The target is an HPt domain-containing protein from Psychrosphaera; domains of this family pass phosphoryl groups along bacterial signalling chains. The starting design was a 75-residue minibinder made of two helices joined by a loop, and both helices lay against the target. Every structure and every outcome below was computed by a structure prediction model and scored at the interface; none has been tested in the laboratory.

Target sequence: MKSTKFIDISELEDIFGEMDNSETCETVESLQADFILKLSVLTNCVEQNDISTFKLNAHSLKSNCCYLGATELNQNSYQLELTTSFKDDNFSSNWATFKNTFDSTMSEIQETIEQLK

Starting design: SKLEKRLEKVEEALKELEEEFSYYKEEYERLSSSGDGDDGTTKLISILKQMMSNMAKLKVRIVRNIKKLEEELKQ

A model of the two together, with the target as the first chain:
């Protein structure tokens, strides 16, 4: 079994109700698109030294993680939400960890989409 | 009850989604009214529009689930 360790799509039913494969695929695709766009916003915030917008978008990302049961990415996003300075050694480590988990989570999301089509 | 707890969870998810949508809508309006027009701003405006569109699709499904759960609670 490919890992359910990055996402758990059984969580979708709690939030979105019962769905057939086509509906599930559309929902997961919308969430995938939203994750990717939020990463772009977070990255821009780091480049612009915009901590308050960064924290707000990290908080928003936690909600998307809950929809997909993405527990590790959720925890990583929580750590990013606590950021007070992009110059902190803790931030550098948290940001690297987050991006690593983000990539793994997106890979599993893409595999799920391909299975649902 | 288990059904009531599920409804509360879904209602909270809708509230959070609506707050996020409102935030991104305000950012979209702020950037659009600034009139800067450079490539970076134009790309960010496009990103915000796509995020709002994605959230609207998710909202439709969440509202549908709430209606189903409310009907089940009436039984």
């Amino acid at each position: 079994m490919k890992s359910t360790k990055f996402i758990d799509i059984s969580e979708l039913e709690d939030i979105f109700g019962e769905m057939d494969n086509s509906e599930t695929c559309e929902t997961v695709e919308s969430l995938q698109a939203d994750f990717i766009l939020k990463l772009s916003v977070l990255t821009n915030c780091v480049e612009q030294n915009d901590i308050s917008t960064f924290k707000l978008n990290a908080h928003s990302l936690k909600s998307n993680c809950c929809y997909l049961g993405a527990t590790e990415l959720n925890q990583n996003s929580y750590q990013l939400e606590l950021t007070t300075s992009f110059k902190d050694d803790n931030f550098s480590s948290n940001w690297a960890t987050f991006k690593n988990t983000f990539d793994s989570t997106m890979s599993e999301i893409q595999e799920t989409i391909e299975q649902l089509k | 009850s288990k059904l009531e707890k599920r409804l509360e969870k879904v209602e909270e998810a809708l509230k959070e989604l609506e707050e996020e949508f409102s935030y991104y809508k305000e950012e979209y309006e702020r950037l659009s009214s600034s009139g800067d027009g450079d490539d970076g701003t134009t790309k960010l405006i496009s990103i915000l529009k796509q995020m709002m569109s994605n959230m609207a699709k998710l909202k439709v499904r969440i509202v549908r689930n709430i209606k189903k759960l409310e009907e089940e609670l009436k039984q």

In the starting design, helix 1 placed K9 between the target's acidic E11 and D14, with V10 and A13 against I15. Further along, E20 paired with the target's K38 and hydrogen-bonded to S60 and S63, Y23 lay on L56, and Y24 met N57. On helix 2, I47, Q50 and M51 covered the target's L37. L58 sat on F16 and L31, and I62 on I15 and F16. R61 packed beside F16 while pairing with E26, and the side chain of N65 hydrogen-bonded to the backbone of D14 and I15.

Should V10A+I47T be made, recognition of the target is expected to continue about unaltered, so the starting design stayed the parent. V10, on helix 1, had packed on the target's I15; A10 came only lightly near D14 and I15. T47, on helix 2, still lay against L37, as the isoleucine had. The smaller side chains probably gave up some nonpolar contact, but not enough to shift the prediction.

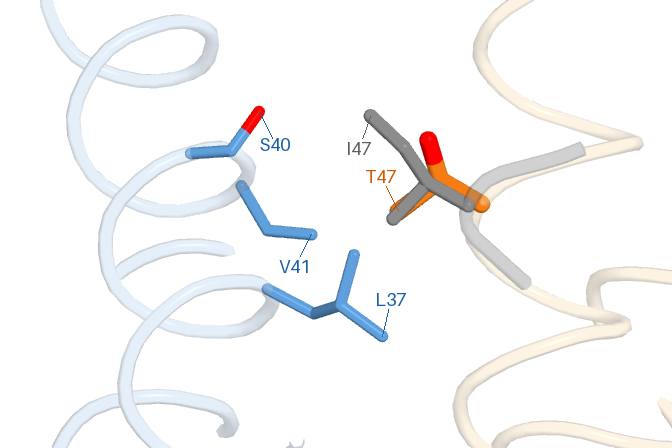
Close-up of I47T beside the target's L37, S40 and V41, with the old side chain in gray, the new one in orange and the target in blue. In every panel, a dashed line is a polar contact in that particular model; some don't hold up in repeat predictions, and the text doesn't count them.

K43A, compared with the parent, was predicted to preserve affinity for the target, and the parent did not change. K43 sits near the start of helix 2, where it had no steady contact with the target. Neither did the alanine. Removing a positive charge here probably mattered little because the side chain was not part of the interface.

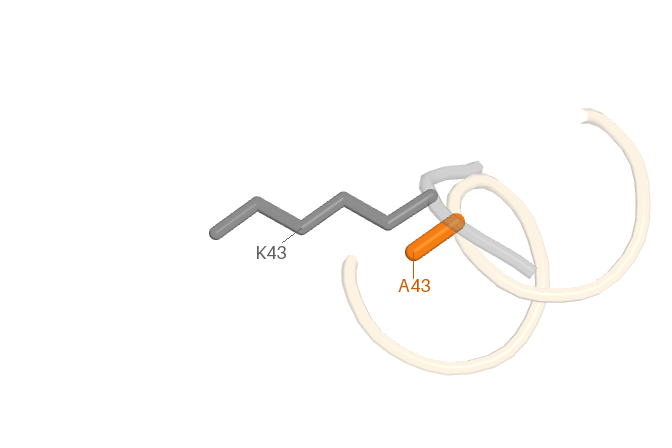
Close-up of K43A, with no target residue near enough to be drawn.

D39Q+L58F appeared, in the prediction, to improve binding to the target, and this variant became the new parent. Position 39 touched nothing on the target before or after. At position 58, in the middle of helix 2, leucine had packed on the target's F16 and L31; phenylalanine kept both and added S30. N54 gained a hydrogen bond to D34, and R61 switched its salt bridge from E26 to E23. The larger aromatic ring likely filled this nonpolar site better, though the two substitutions were not tested apart.

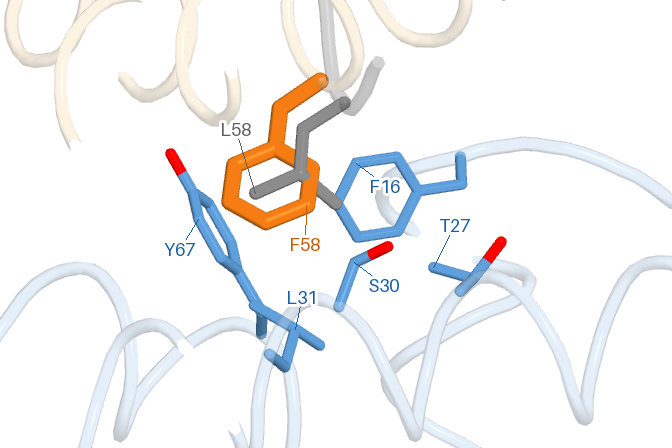
Close-up of L58F with the target's F16, T27, S30, L31 and Y67.

Carrying K9Q, the binder was, in relation to the parent, predicted to be about unchanged in binding, and the substitution was not carried forward. K9, on helix 1, had formed salt bridges with the target's E11 and D14 and packed on I15. Glutamine, which has no charge, lost both salt bridges and kept only a light touch on I15. The contacts do not show why so visible a loss cost so little.

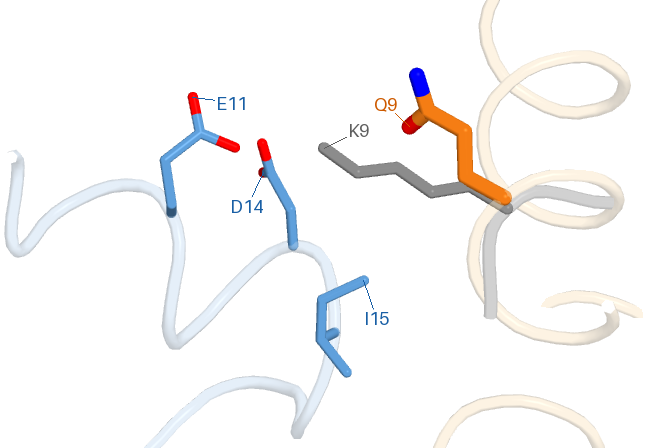
Close-up of K9Q with the target's E11, D14 and I15.

Should L17M+R61Y+N65L be made, recognition of the target is predicted to deteriorate severely; the parent stayed in place. L17 had only brushed the target's Y67. R61 had packed on F16 and M19 and paired with E23, while N65 had hydrogen-bonded to the backbone of D14 and I15 and packed on F16 and G17. The model could not place this variant reliably, so its new contacts cannot be read. Tyrosine and leucine cannot replace the lost positive charge and side-chain amide, which may have contributed, but the three substitutions were not separated.

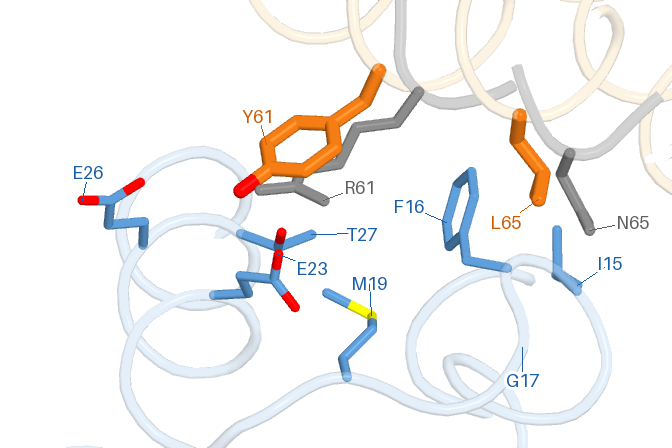
Close-up of R61Y and N65L with the target's I15, F16, G17, M19, E23, E26 and T27.

V10L+I47H, compared with the parent, was predicted to reduce affinity for the target, and it was set aside. In this parent V10 made only light contact with the target's D14 and I15, whereas L10 packed on I15. At the same time K9 and A13 lost their own packing on I15, and K68 lost a salt bridge with E18. H47 still lay on L37. The bulkier leucine may have crowded its neighbors off I15, but the histidine could equally have played a part.

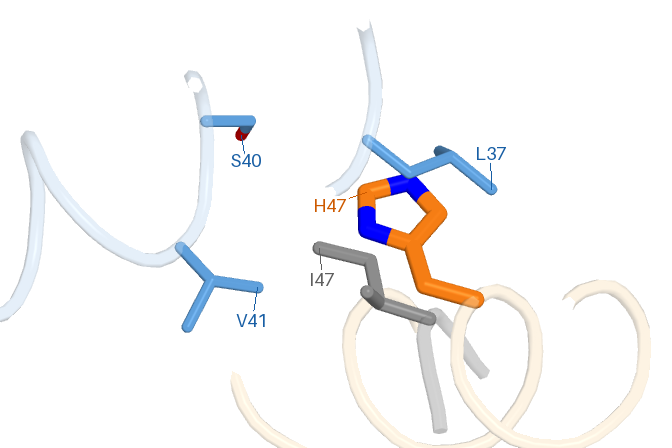
Close-up of I47H with the target's L37, S40 and V41.

Y23H+Y24L+R61Y appeared, in the prediction, to impair binding to the target badly, and the parent was kept. Y23 had packed on the target's L56, Y24 had hydrogen-bonded to and packed on N57 and S60, and R61 had paired with E23 beside F16 and M19. Again the model gave no dependable placement, so nothing certain can be said about the replacement contacts. Y24L removed a hydrogen-bonding side chain and R61Y a positive charge, either of which could have hurt; the share of each is unknown.

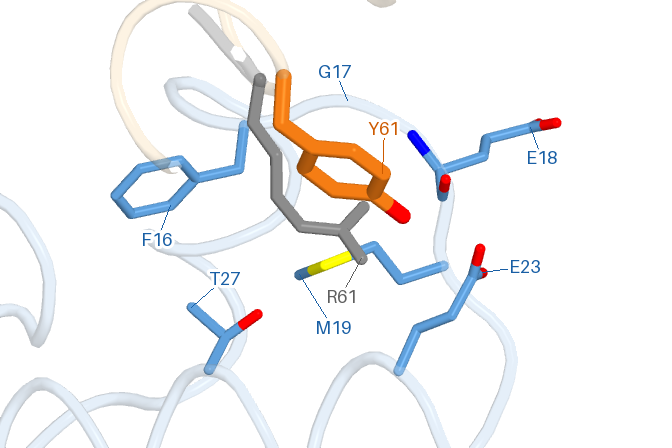
Close-up of R61Y, the variant laid onto the earlier design's pose, with the target's F16, G17, E18, M19, E23 and T27.

Carrying F58W, the binder was, in relation to the parent, predicted to be improved in binding, and it became the new parent. Phenylalanine had packed on the target's F16, S30 and L31. Tryptophan kept all three, reached D34 and Y67 as well, and hydrogen-bonded to S30, although N54 lost its hydrogen bond to D34. This was a single substitution, so the gain belongs to position 58. The likely reason is that tryptophan offers a larger aromatic surface together with a polar group.

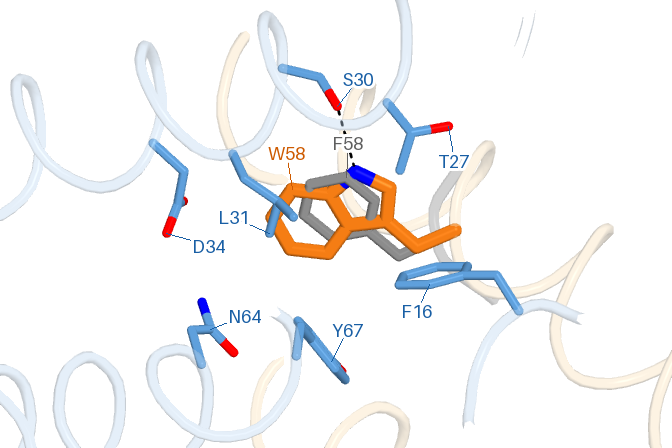
Close-up of F58W with the target's F16, T27, S30, L31, D34, N64 and Y67.

Should R61I+I62V be made, recognition of the target is expected to continue about unaltered, and the tryptophan parent stayed. R61 had packed on the target's F16, M19 and E23 and formed a salt bridge with E23; I61 kept only F16. V62 also held F16 but lost I15. Elsewhere N54 regained its hydrogen bond to D34, I47 reached V41, and E20 took over from E16 the hydrogen bond to H59. These gains may have offset the lost charge pairing.

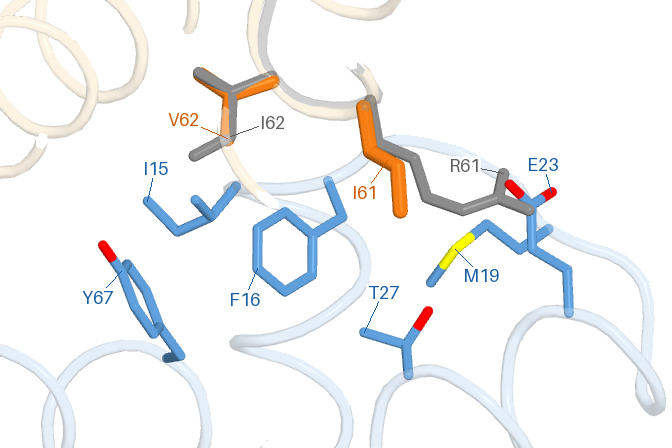
Close-up of R61I and I62V with the target's I15, F16, M19, E23, T27 and Y67.

Y24L+I47R, compared with the parent, was predicted to reduce affinity for the target, and was not carried forward. Y24 had hydrogen-bonded to the target's N57 and S60 and packed on both; L24 packed on L56 instead. R47 kept L37, added V41 and hydrogen-bonded to S40. The new contacts at position 47 did not rescue the variant. Leucine's side chain cannot form hydrogen bonds, which may explain part of the loss, but the arginine was not tested alone.

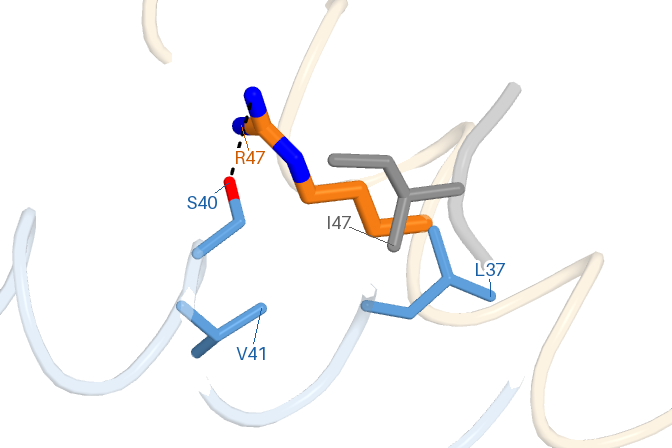
Close-up of I47R with the target's L37, S40 and V41.

E20Q+R61D appeared, in the prediction, to have almost no effect on binding to the target, and the parent remained. Q20 still packed on the target's S60 and hydrogen-bonded to it, trading S63 for N64. D61 kept F16 but lost M19, E23 and the salt bridge with E23. Glutamine is close to glutamate in size and still polar, which probably explains why position 20 held. The contacts do not explain why an acidic residue was tolerated at position 61.

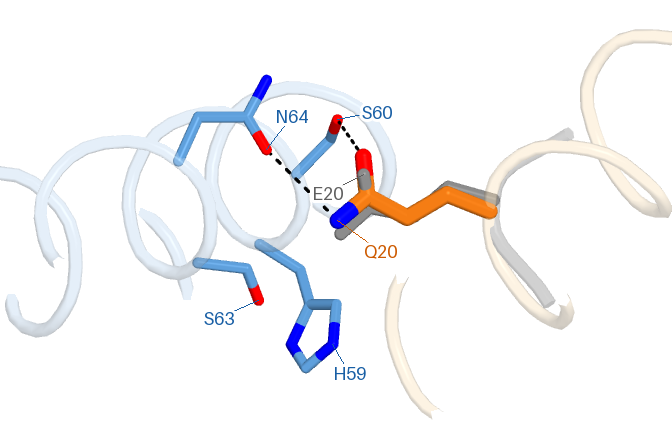
Close-up of E20Q with the target's H59, S60, S63 and N64.

Carrying K9E+E20S+Y23F, the binder was, in relation to the parent, predicted to be impaired in binding, and the parent stood. E9 replaced two salt bridges with a negative charge close to the target's E11. S20 touched S63 and N64 only lightly, where E20 had hydrogen-bonded to S60 and S63. F23 stayed on L56 and added N57 and S60, while Y24 left N57 for D34 and K38. Repulsion between like charges at position 9 is a plausible contributor, but the three effects cannot be separated.

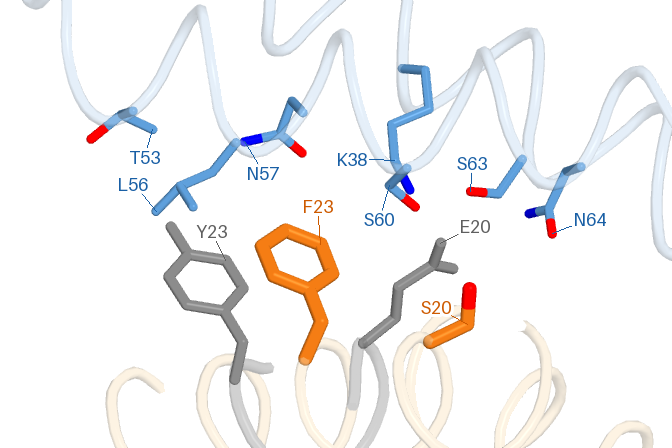
Close-up of Y23F and E20S with the target's K38, T53, L56, N57, S60, S63 and N64.

Should K9H+E20Y+M51L be made, recognition of the target is predicted to deteriorate, so this variant was dropped. H9 still packed on the target's I15 but lost the salt bridges with E11 and D14. Y20 spread over L56, H59, S60 and S63 and hydrogen-bonded to H59. L51 held L37 and K38 and added D34, and W58 reached N64. Most of these changes look favorable on paper, and K9Q had cost little, so the contacts do not account for the result.

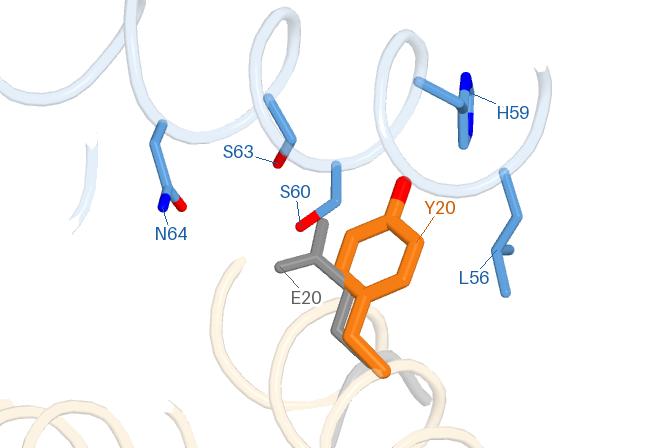
Close-up of E20Y with the target's L56, H59, S60, S63 and N64.

D38S+T41A+K57L, compared with the parent, was predicted to enhance affinity for the target, and it became the new parent. S38, in the loop, and A41, at the start of helix 2, touched nothing on the target, like the residues they replaced. K57, midway along helix 2, had made no steady contact, whereas L57 packed on the target's E26. N54 now hydrogen-bonded to the backbone of S30, W58 reached N64, and R61 hydrogen-bonded to the backbone of E23 while losing its salt bridge there. The new nonpolar packing may have helped, but the three substitutions came together.

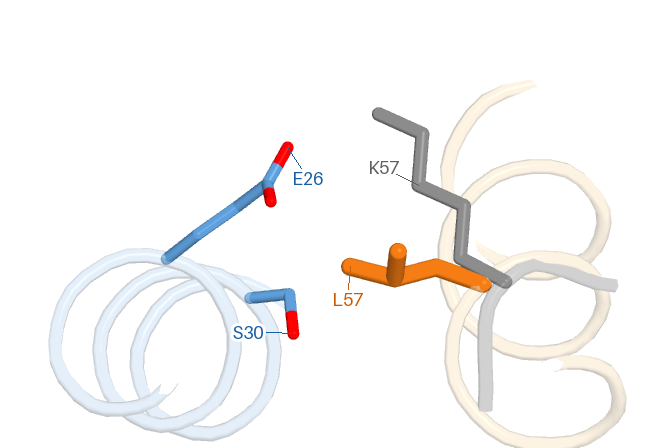
Close-up of K57L with the target's E26 and S30.

G40V+W58F appeared, in the prediction, to impair binding to the target severely, and the parent was retained. G40, near the start of helix 2, had no target contact, and neither did V40. F58 kept the target's F16, S30, L31 and Y67 but lost D34, N64 and the hydrogen bond to S30. N54 also came off S30, L57 off E26, and R61 no longer packed on E23. The smaller, less polar ring probably explains some of this; any contribution from the valine is unresolved.

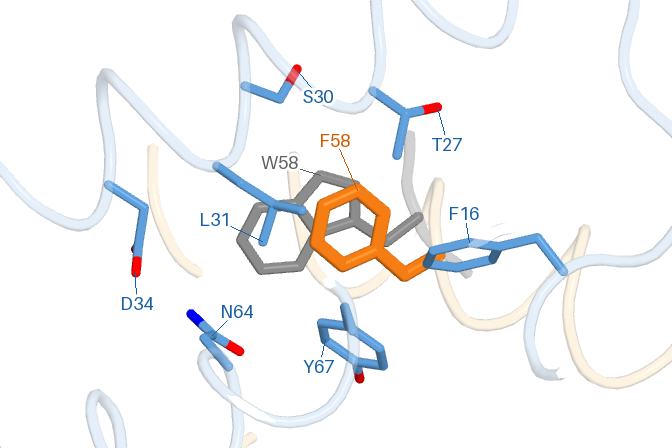
Close-up of W58F with the target's F16, T27, S30, L31, D34, N64 and Y67.

Carrying G40V+W58F+R61L, the binder was, in relation to the parent, predicted to be severely impaired in binding, and the parent again stayed. R61 had packed on the target's F16 and E23, paired with E26, and hydrogen-bonded to T27 and the backbone of E23. Leucine can offer neither the charge nor the hydrogen bonds. The predicted placement was too uncertain to read new contacts from. Since G40V+W58F was already predicted to be very poor, the harm cannot be pinned on R61L.

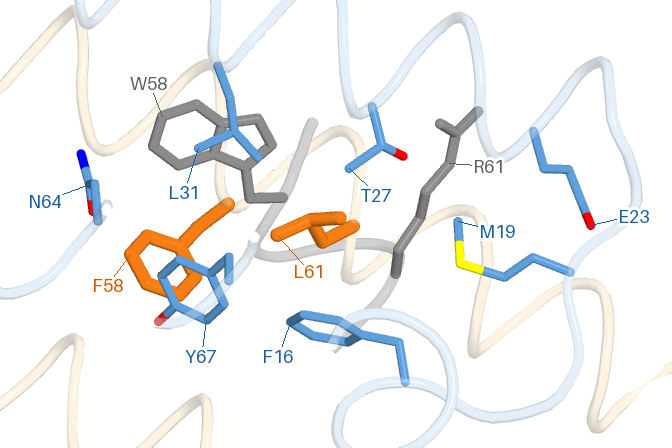
Close-up of W58F and R61L with the target's F16, M19, E23, T27, L31, N64 and Y67.

Should Y23T be made, recognition of the target is expected to continue about unaltered, and the parent did not change. Y23, on helix 1, had packed on the target's L56, and the much smaller threonine still did. I47 gained V41, while E16 lost a hydrogen bond to S63 and N54 lost its hydrogen bond to the backbone of S30. The preserved contact with L56 probably helps explain why the aromatic ring was dispensable here.

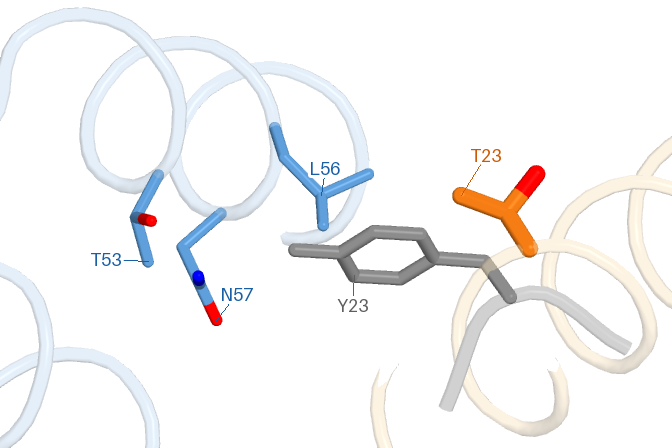
Close-up of Y23T with the target's T53, L56 and N57.

W58F, compared with the parent, was predicted to reduce affinity for the target, and it was not adopted. F58 kept the target's F16, S30 and L31 but lost D34, N64, Y67 and the hydrogen bond to S30. N54 turned from the backbone of S30 to D34, and E16 lost S63. Those last two hydrogen bonds had also been lost in Y23T at little cost, so the smaller reach of phenylalanine at position 58 is the likelier cause.

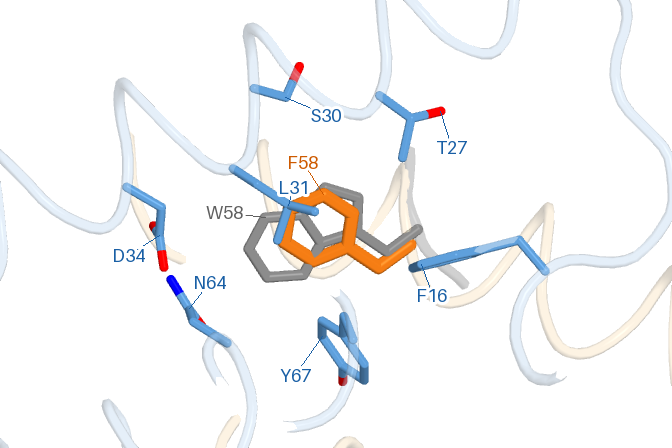
Close-up of W58F on its own with the target's F16, T27, S30, L31, D34, N64 and Y67.

L57H appeared, in the prediction, to impair binding to the target, and the parent was left as it stood. L57 had packed on the target's E26; H57 made no steady contact. N54 lost both its packing on S30 and its hydrogen bond to that residue's backbone. R61 regained M19 and the salt bridge with E23 but gave up its hydrogen bond to the backbone of E23. The more polar histidine probably suited this packing position less well than leucine.

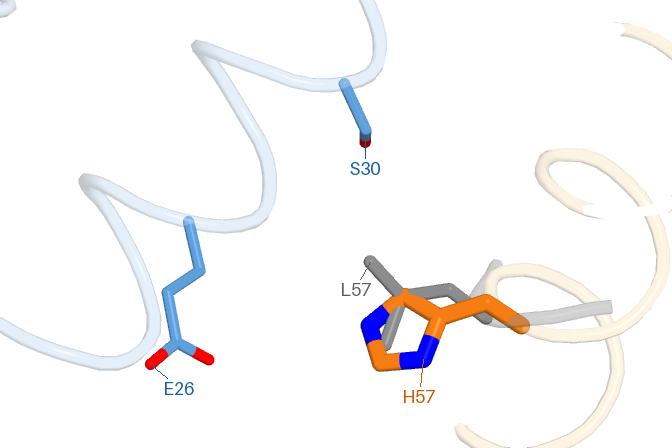
Close-up of L57H with the target's E26 and S30.

The best design overall was therefore the D38S+T41A+K57L variant, which also carried D39Q and, at position 58, tryptophan in place of the original leucine. It was predicted to bind far better than the starting design, with a confidently modelled interface.

Final design: SKLEKRLEKVEEALKELEEEFSYYKEEYERLSSSGDGSQGATKLISILKQMMSNMALWKVRIVRNIKKLEEELKQ

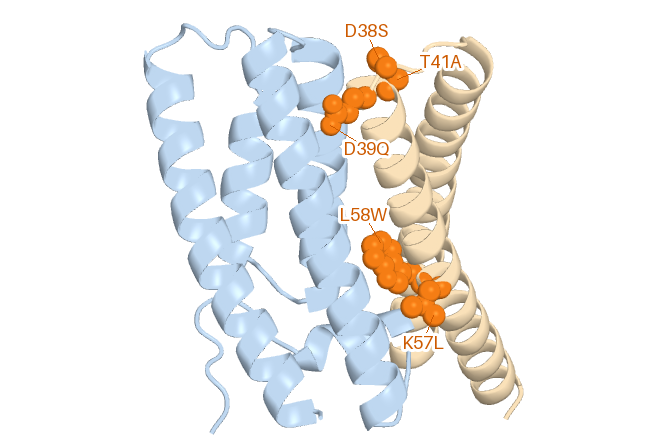
The whole final complex, with the target in pale blue, the binder in pale orange, and the side chains that differ from the starting design shown as orange spheres.

The predictions favor, above all, a large aromatic side chain at position 58, facing the target's F16, S30, L31, D34, N64 and Y67. Tryptophan was predicted to be better than phenylalanine in both directions of that exchange, each time as a single substitution. This site seems to want broad nonpolar surface with some capacity for hydrogen bonding. Next to it, position 57 favors leucine over histidine against E26; its advantage over lysine is likely but was seen only alongside two other changes.

The rest of the surface is mixed. Near the target's acidic E11, D14, E18, E23 and E26, the final design presents K9, R61, R64 and K68. Basic residues are a sensible match, yet not every salt bridge looked essential: K9Q was tolerated, and so were R61I and R61D, each with a partner substitution. Glutamate at position 9 is best avoided, although its cost was never isolated. Tyrosine at position 61 appeared only in variants that were predicted to fail badly.

At position 20, facing S60 and S63, a polar side chain of glutamate's length is favored; glutamine was tolerated, whereas serine and tyrosine appeared only in poorer combinations. Y24 is worth keeping for its contacts with N57 and S60, since both variants with leucine there were predicted to be worse. Y23 is more forgiving, as threonine still covered L56. Position 47 needs to rest on L37, and isoleucine or threonine seems safer than histidine or arginine. N65, which reaches the backbone of D14 and I15, is also best left alone, though its only replacement was tested in company. Finally, more contacts did not always mean a better prediction, so a substitution that adds them still has to be judged by its effect on the whole interface.